# Mutations in a minibinder against a pyridoxamine 5'-phosphate oxidase domain protein

The target is a pyridoxamine 5'-phosphate oxidase N-terminal domain-containing protein. The site combines a largely hydrophobic helix, neighbouring strands and loops bearing basic side chains.

Target sequence: MSDIDAIRRATYISLTTYRKDGTPVATPVWQVPRADGAVLVVTPADSWKVKRIRNNDSVTVAVCTVRGRTAPDAAVLPGTARLLDEAGTADAQKLLGKKYVTSRIGNGFLKILRVRKKPNIGIEITL

Starting design, an 85-residue helical minibinder: SKSYAKREAERLLKIVKKETDKERRKNLQKLIEIVKKNAEKGKTKLVKQIIDNLEYINSQVDDPEKKKLGKKVIRLLSHVAVVYQ

The predicted pose of the binder on its target:
Amino acid sequence: MSDIDAIRRATYISLTTYRKDGTPVATPVWQVPRADGAVLVVTPADSWKVKRIRNNDSVTVAVCTVRGRTAPDAAVLPGTARLLDEAGTADAQKLLGKKYVTSRIGNGFLKILRVRKKPNIGIEITL
Amino acid sequence: SKSYAKREAERLLKIVKKETDKERRKNLQKLIEIVKKNAEKGKTKLVKQIIDNLEYINSQVDDPEKKKLGKKVIRLLSHVAVVYQ
């Protein structure tokens, strides 16, 4: 299985984005593969990772656990991130919902916490 | 052990109930039932996926008090999974 195939089969990837000074910041995110080869992520539009991507669209990805832990020899792949418009974001959310059949469970969880849904944005990662 | 998990689930349930109202408890009971039923059916991979997905969702919560409550709910559900598998 290729390193790209491993990313596309993963539940979680560690997405590294960069601060203006070049400092890497890694966060675990759900990924969903798109048929054209891209890897899609959906995240709050006001998140720091989105702000960092607007400044620097170079990213890296690696397979990780939900807590962001990677195996010592896990492949770290470079990629280019593009922020999607509303239509692209909706498509990414739809694909994510198909892959993770537990989205109703997530919504119930957020209701328990009284967490307000924030607008999301899709990130298209080309490896 | 199942007996340890049962005690922890009961303890965490009491704590979470003190921190939530009636409507939020209805949602909590729905999540508990989903985890229980799938654990009873031996769907351990699905149950692990549910727990992991909630940990991911909680990691994105900005409010520290809500994040703390989320951790308690997730721990509760993890013990429920052990009790009923």

Binder helix 2 lies against the target helix, Ile105 to Leu113. Binder helix 3 extends from there to target Tyr12 and Trp30 on the strands, while helix 4 reaches target Phe109 and the loop around Arg114.

All structures are computed models, and all binding outcomes are predictions drawn from them rather than measurements. Each mutant is compared with the working design, the best so far, and mutated residues are always the binder's.

## Ile34 to Trp, Tyr56 to Asn, Gly70 to Leu

This mutant is predicted to weaken binding severely, and yields no reliable complex. Ile34 originally rests on target Ile105, Tyr56 covers target Tyr12, Pro28, Val29 and Trp30, and Gly70 grazes target Phe109 and Leu113. Asn may cover too little of the strand surface, or the larger replacements may not fit.

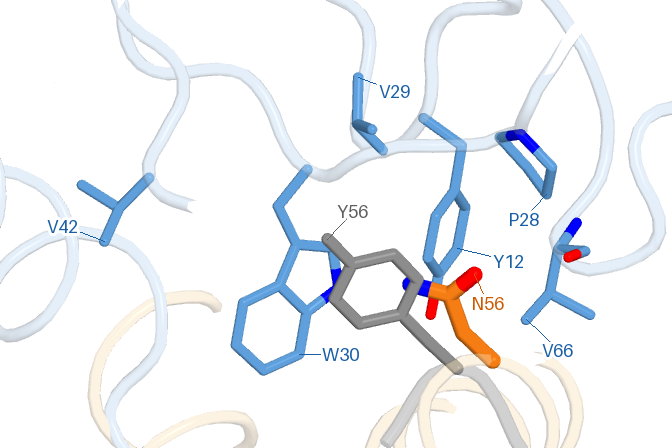
Tyr56 to Asn, overlaid on the earlier design's pose near target Tyr12, Pro28, Val29 and Trp30, with the old side chain gray, the new orange and target residues blue. In every panel, a dashed line is a polar contact in that particular model; the discussion ignores those that don't recur across predictions.

## Glu23 to Met, Asn27 to Asp, Ile34 to Thr

These helix 2 mutations are predicted to be tolerated, with no clear gain. Position 23 has no lasting target contact before or after, and Asp27 sits against target Lys111 and Ile112 as Asn did. Thr34 only brushes target Ile105, suggesting that close packing there is dispensable.

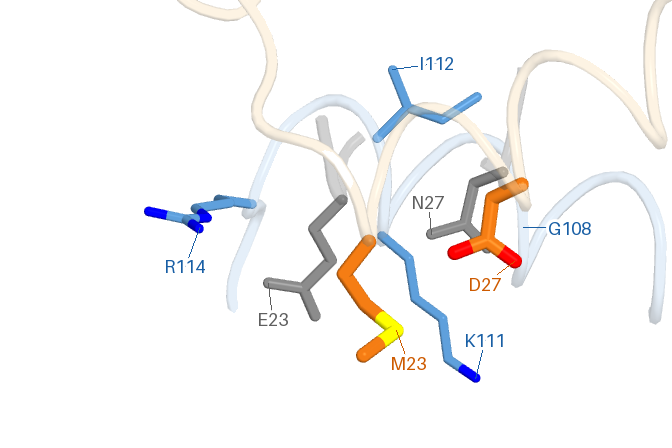
Asn27 to Asp and Glu23 to Met, with target Gly108, Lys111, Ile112 and Arg114.

## Thr20 to Gly, Leu46 to Arg, Ile50 to Val

Predicted binding is essentially unchanged. Loop residue 20 gives up a marginal contact with target Ile112, position 46 remains outside the interface, and Val50 still meets target Ile105. A new salt bridge from binder Glu23 to target Lys111 brings no evident benefit, so the working design stays.

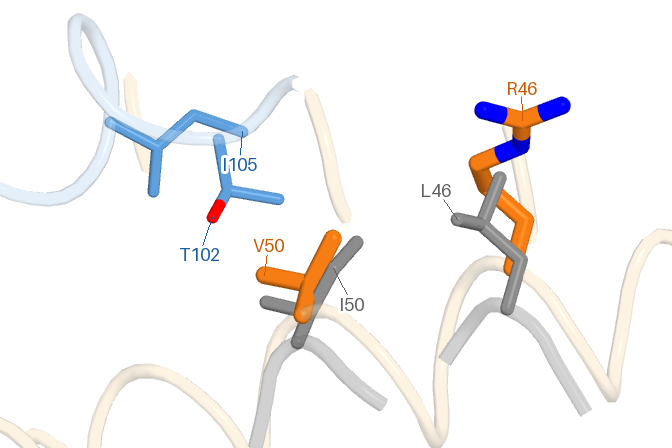
Ile50 to Val and Leu46 to Arg, with target Thr102 and Ile105.

## Arg24 to Glu, Asn53 to Asp

This pair is predicted to strengthen binding, and the mutant becomes the working design. In helix 2, Arg24 hydrogen-bonds to the backbone of target Ile112 but brings a positive charge near target Arg114. Glu24 exchanges that bond and the repulsion for a salt bridge. In helix 3, Asp53 keeps the hydrogen bonds to target Tyr12 and Trp30 and loses the one to Thr102. Carboxylate may accept these bonds better than amide, though neither mutation is tested alone.

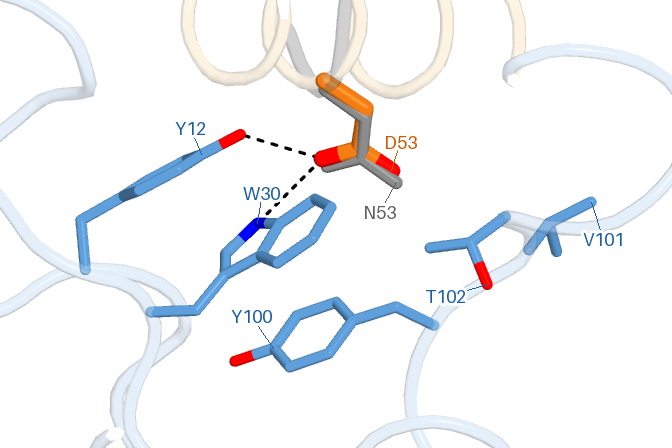
Asn53 to Asp, with target Tyr12, Trp30 and Thr102.

## Leu31 to Asn, Ile50 to Asp, Tyr56 to Met

The combination is predicted to be tolerated without improving on the working design. Asn31 gives up Leu's hydrophobic contacts with target Phe109 and Ile112 but hydrogen-bonds to the Ile105 backbone. Asp50 stays against target Ile105. Met56 retains target Tyr12, Val29 and Trp30 and also reaches Pro28 and Val66. Gains and losses may cancel.

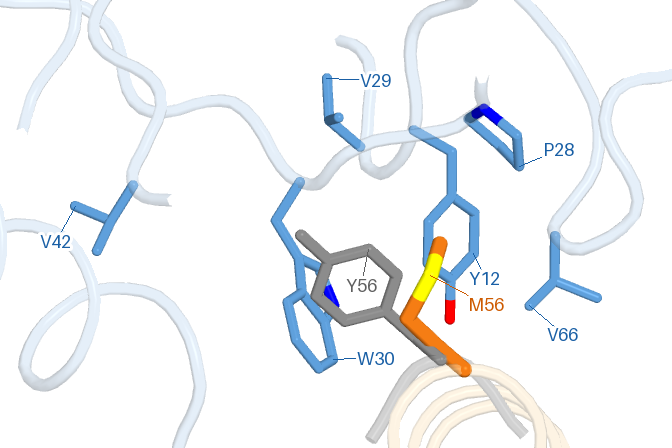
Tyr56 to Met, with target Tyr12, Pro28, Val29, Trp30 and Val66.

## Leu31 to Ile, Tyr56 to Ala, Leu69 to Ile

These mutations are predicted to be highly damaging. Ile31 still meets target Ile105 and Phe109, and Ile69 keeps target Leu113, but Ala56 no longer reaches the strands. Binder residues 52 and 53 also lose their backbone hydrogen bonds with target Tyr12. The uncovered strand surface is the likeliest cause.

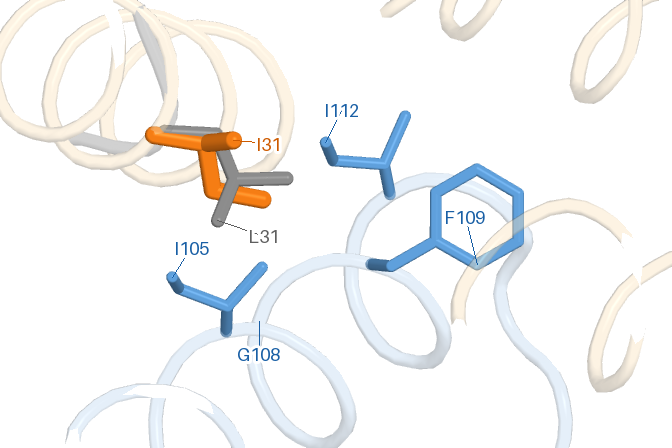
Leu31 to Ile, with the old binder overlaid on the new pose, near target Ile105, Gly108, Phe109 and Ile112.

## Ile50 to Val, Tyr56 to Trp, Gly70 to Ala

A large loss of binding is predicted, and the mutant cannot be placed reliably on the target. Val50 is tolerated in an earlier mutant, which points to the others. Trp56 may be too bulky beside target Tyr12 and Trp30, or even a methyl group at position 70 may crowd helix 4 near target Phe109.

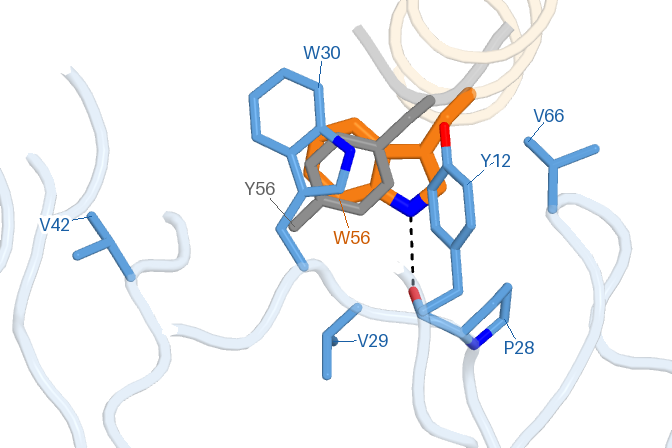
Tyr56 to Trp, with target Tyr12, Pro28, Val29 and Trp30.

## Glu55 to Trp, Asn58 to Leu, Lys66 to Thr

This mutant is predicted to weaken binding. Trp55 leans against target Arg67 but cannot form Glu's salt bridge, while Leu58 keeps target Phe109. In helix 4, Thr66 touches target Leu113 and forfeits Lys's contact with Val115 and hydrogen bond to the Arg114 backbone. The lost polar interactions plausibly explain the decline.

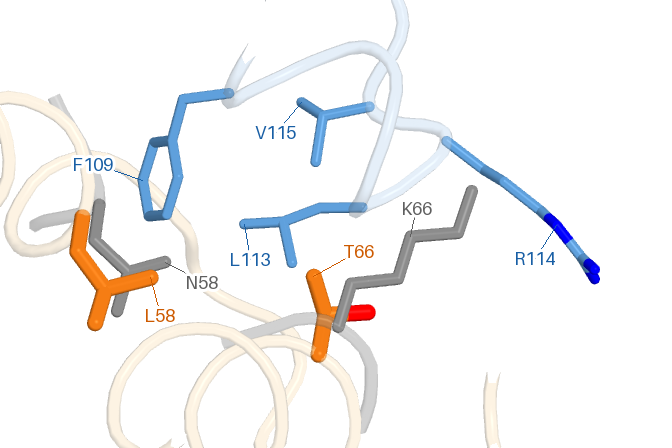
Lys66 to Thr and Asn58 to Leu, with target Phe109, Leu113, Arg114 and Val115.

## Glu24 to Trp, Asp52 to Phe, Lys66 to Ile

These hydrophobic replacements are predicted to weaken binding sharply. Trp24 keeps target Ile112 but loses the Arg114 salt bridge. Phe52 only skims target Tyr12 and Val66, where Asp sat closely. Ile66 meets target Leu113 and Val115 without bonding to the Arg114 backbone. Added nonpolar bulk seems a poor substitute for these specific interactions.

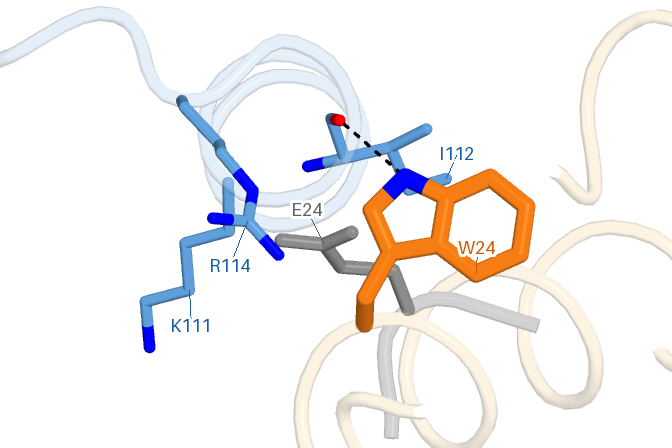
Glu24 to Trp, with target Lys111, Ile112 and Arg114.

## Ile50 to Asp, Tyr56 to Met, Gln60 to Met

This helix 3 mutant is predicted to be advantageous and becomes the working design, retaining Glu24 and Asp53. Asp50 remains against target Ile105, and Met56 again adds target Pro28 and Val66. Whereas Gln60 hardly reaches target Pro44, Met60 contacts both Pro44 and Trp30. Flexible, nonpolar methionines probably mould well to this surface.

Asp50 and Met56 give no predicted gain when combined with Asn31, so the difference may come from adding Met60, keeping Leu31, or both.

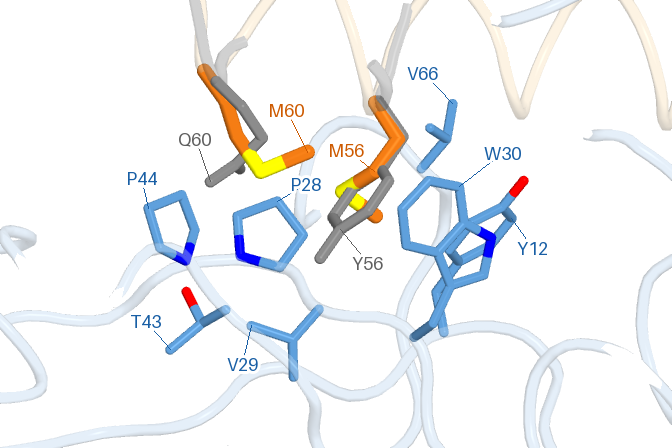
Tyr56 to Met and Gln60 to Met, with target Tyr12, Pro28, Trp30, Pro44 and Val66.

## Val61 to Tyr, Lys66 to His

The pair is predicted to be very damaging. In the loop after helix 3, Tyr61 leaves target Val115 and only grazes Arg116. His66 loses both target Val115 and the Arg114 backbone bond, and binder Asp21 loses its salt bridge to Arg114. The rings appear to disrupt the hold on this target loop.

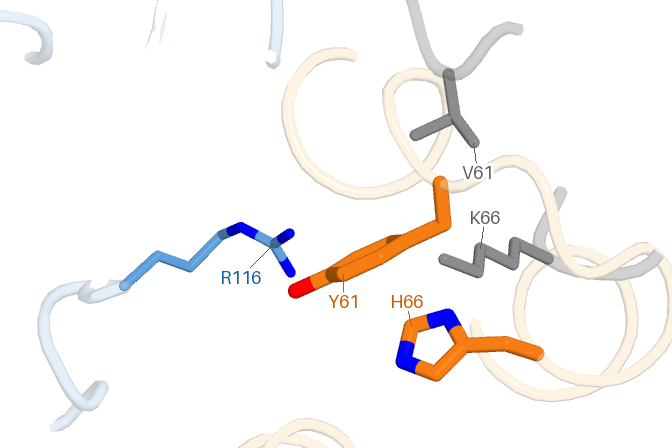
Val61 to Tyr and Lys66 to His, with the old binder overlaid on the new pose, near target Arg116.

## Glu24 to Arg, Asn27 to Asp

Little change in binding is predicted, and the working design keeps Glu24. Arg24 surrenders the salt bridge to target Arg114 but recovers its hydrogen bond to the Ile112 backbone. Asp27 preserves contact with target Lys111 and Ile112. The salt bridge therefore seems replaceable, hinting that Asp53 contributes to the earlier predicted gain, although Asp27 could be compensating here.

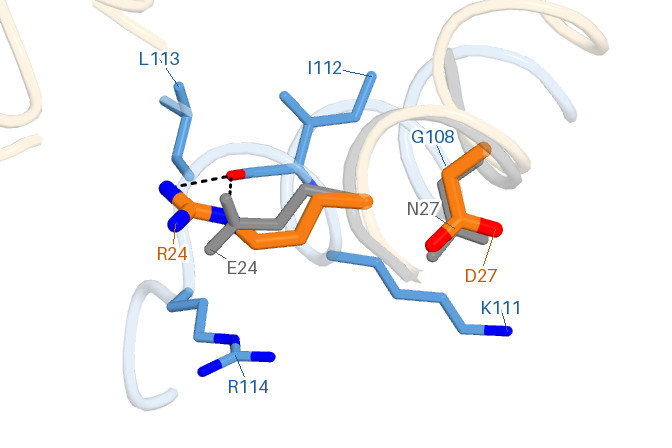
Glu24 to Arg and Asn27 to Asp, with target Lys111, Ile112 and Arg114.

## Leu54 to Glu, Asn58 to Met

Predicted binding weakens greatly with these helix 3 mutations. Both positions lose target Phe109, although Glu54 still touches Ile105. Binder Glu24 also separates from target Arg114. A carboxylate is probably costly against the hydrophobic helix face that Leu54 covers.

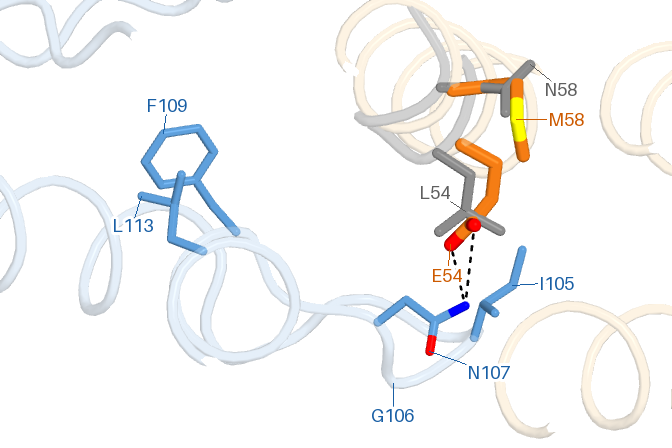
Leu54 to Glu and Asn58 to Met, with target Ile105, Gly106, Phe109 and Leu113.

## Leu28 to Phe, Leu31 to Gln, Met60 to Phe

This mutant is predicted to be damaging. Phe28 keeps target Ile112, but Gln31 loses target Phe109, and Phe60 retains target Pro44 while losing Trp30. Thinner coverage of these aromatic residues may outweigh a new salt bridge between binder Asp50 and target Arg104.

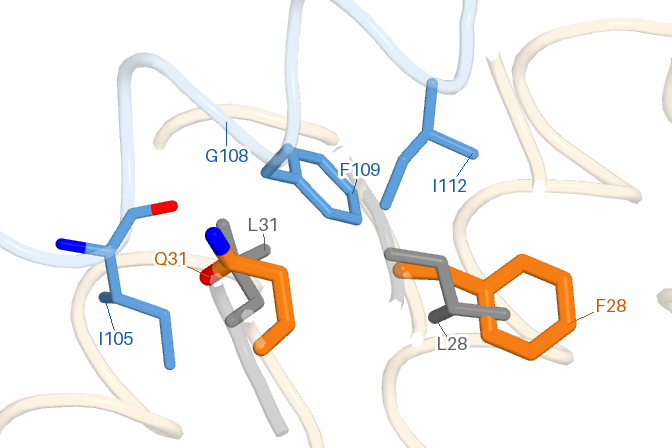
Leu31 to Gln and Leu28 to Phe, with target Ile105, Gly108, Phe109 and Ile112.

## Leu31 to Met, Gly70 to Asp

A severe weakening of binding is predicted, with no dependable model of the complex. Met31 is a conservative replacement facing target Ile105 and Phe109, whereas Asp70 adds bulk and charge near target Phe109 and Leu113. Mutants with Leu70 or Ala70 have the same outcome, suggesting a need for glycine, though each carries other mutations.

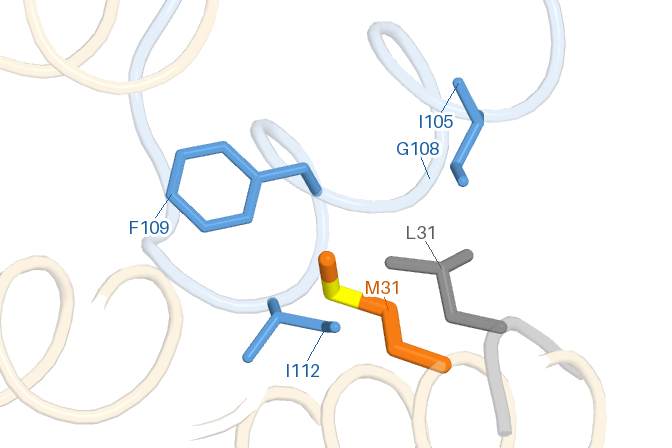
Leu31 to Met, overlaid on the earlier design's pose near target Ile105, Gly108, Phe109 and Ile112.

## Asp21 to Ala, Glu24 to Lys

These mutations are predicted to weaken binding drastically, leaving the binder's placement uncertain. They remove both acidic partners of target Arg114 and put a positive charge nearby. Since Arg24 is tolerated with Asp21 present, the likely problem is losing Asp21 or both acids together.

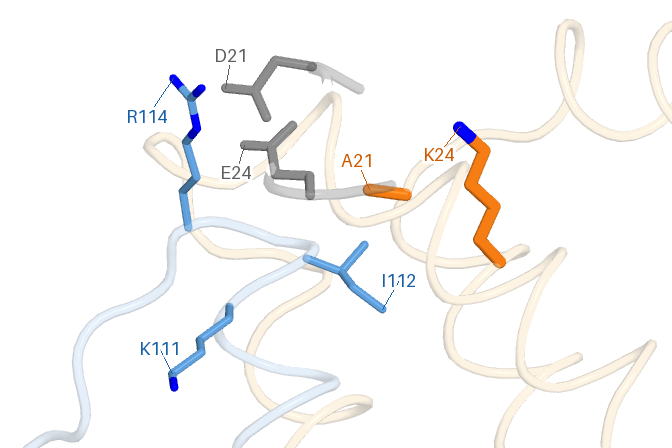
Glu24 to Lys and Asp21 to Ala, overlaid on the earlier design's pose near target Lys111, Ile112 and Arg114.

## Leu31 to Ser, Met56 to Lys, Leu69 to Tyr

The mutant is predicted to be strongly damaging, and the binder shifts on the target. Ser31 retains only faint contact with the target helix, and Lys56 merely brushes target Tyr12 and Trp30. Tyr69 keeps target Leu113 and adds Ile112, which apparently cannot offset the loss of nonpolar coverage.

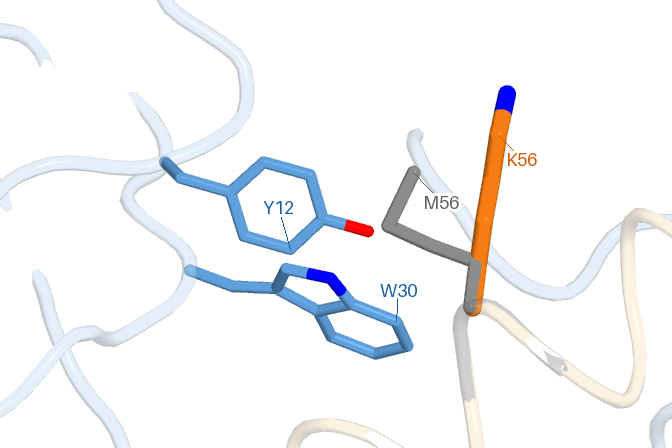
Met56 to Lys, with the old binder overlaid on the new pose, near target Tyr12 and Trp30.

## Leu54 to Tyr, Met60 to Ala, Val73 to Met

Much weaker binding is predicted. Ala60 abandons target Trp30 and Pro44. Tyr54 and Met73 keep their predecessors' partners, including target Phe109, but binder Leu28 loses target Ile112 and binder Asn27 loses target Lys111. The larger side chains may push helix 2 away, adding to the loss at position 60.

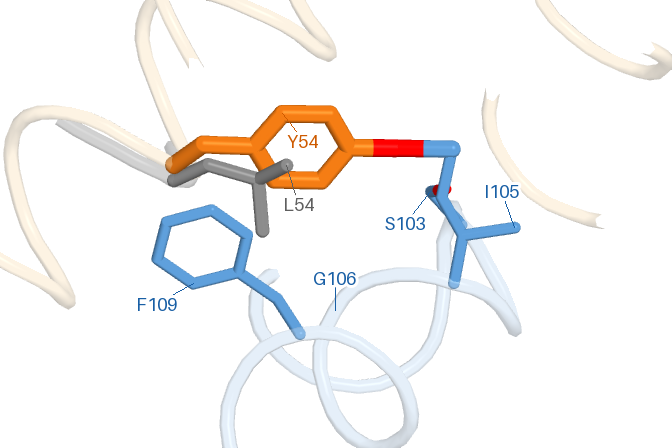
Leu54 to Tyr, with target Ile105, Gly106 and Phe109.

## The final design

The best design combines Arg24 to Glu, Ile50 to Asp, Asn53 to Asp, Tyr56 to Met and Gln60 to Met. It is predicted to bind much more strongly than the starting design, through a confidently modelled interface.

Final sequence: SKSYAKREAERLLKIVKKETDKEERKNLQKLIEIVKKNAEKGKTKLVKQDIDDLEMINSMVDDPEKKKLGKKVIRLLSHVAVVYQ

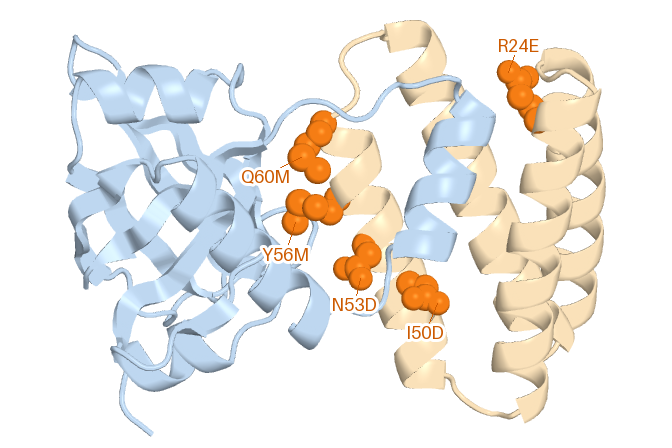
The final complex, with the target pale blue, the binder pale orange and side chains that differ from the start as orange spheres.

## What the predictions favor

Because mutations occur in groups, preferences at single positions are inferences. Against target Ile105, Phe109, Ile112 and Leu113, the predictions favor aliphatic binder residues: Leu28, Leu31, Leu54, Ile57, Leu69, Val73 and Ile74, with Gly70 left small. On the strands, they favor binder Met56 and Met60 around target Trp30, with Asp53 hydrogen-bonding to target Tyr12 and Trp30.

At the edges, binder Asp21 and Glu24 pair with target Arg114, Glu55 with target Arg67, and Asp62 with target Lys118. Binder Lys66 bonds to the target's Arg114 backbone, and Val61 rests on target Val115. Binder positions 27, 34 and 50 appear permissive.

The changes to avoid are enlarging binder Gly70, putting a short, charged or very bulky side chain at 56, replacing Leu54 with a charged or aromatic residue, shortening Met60, replacing Lys66, and leaving target Arg114 without an acidic partner.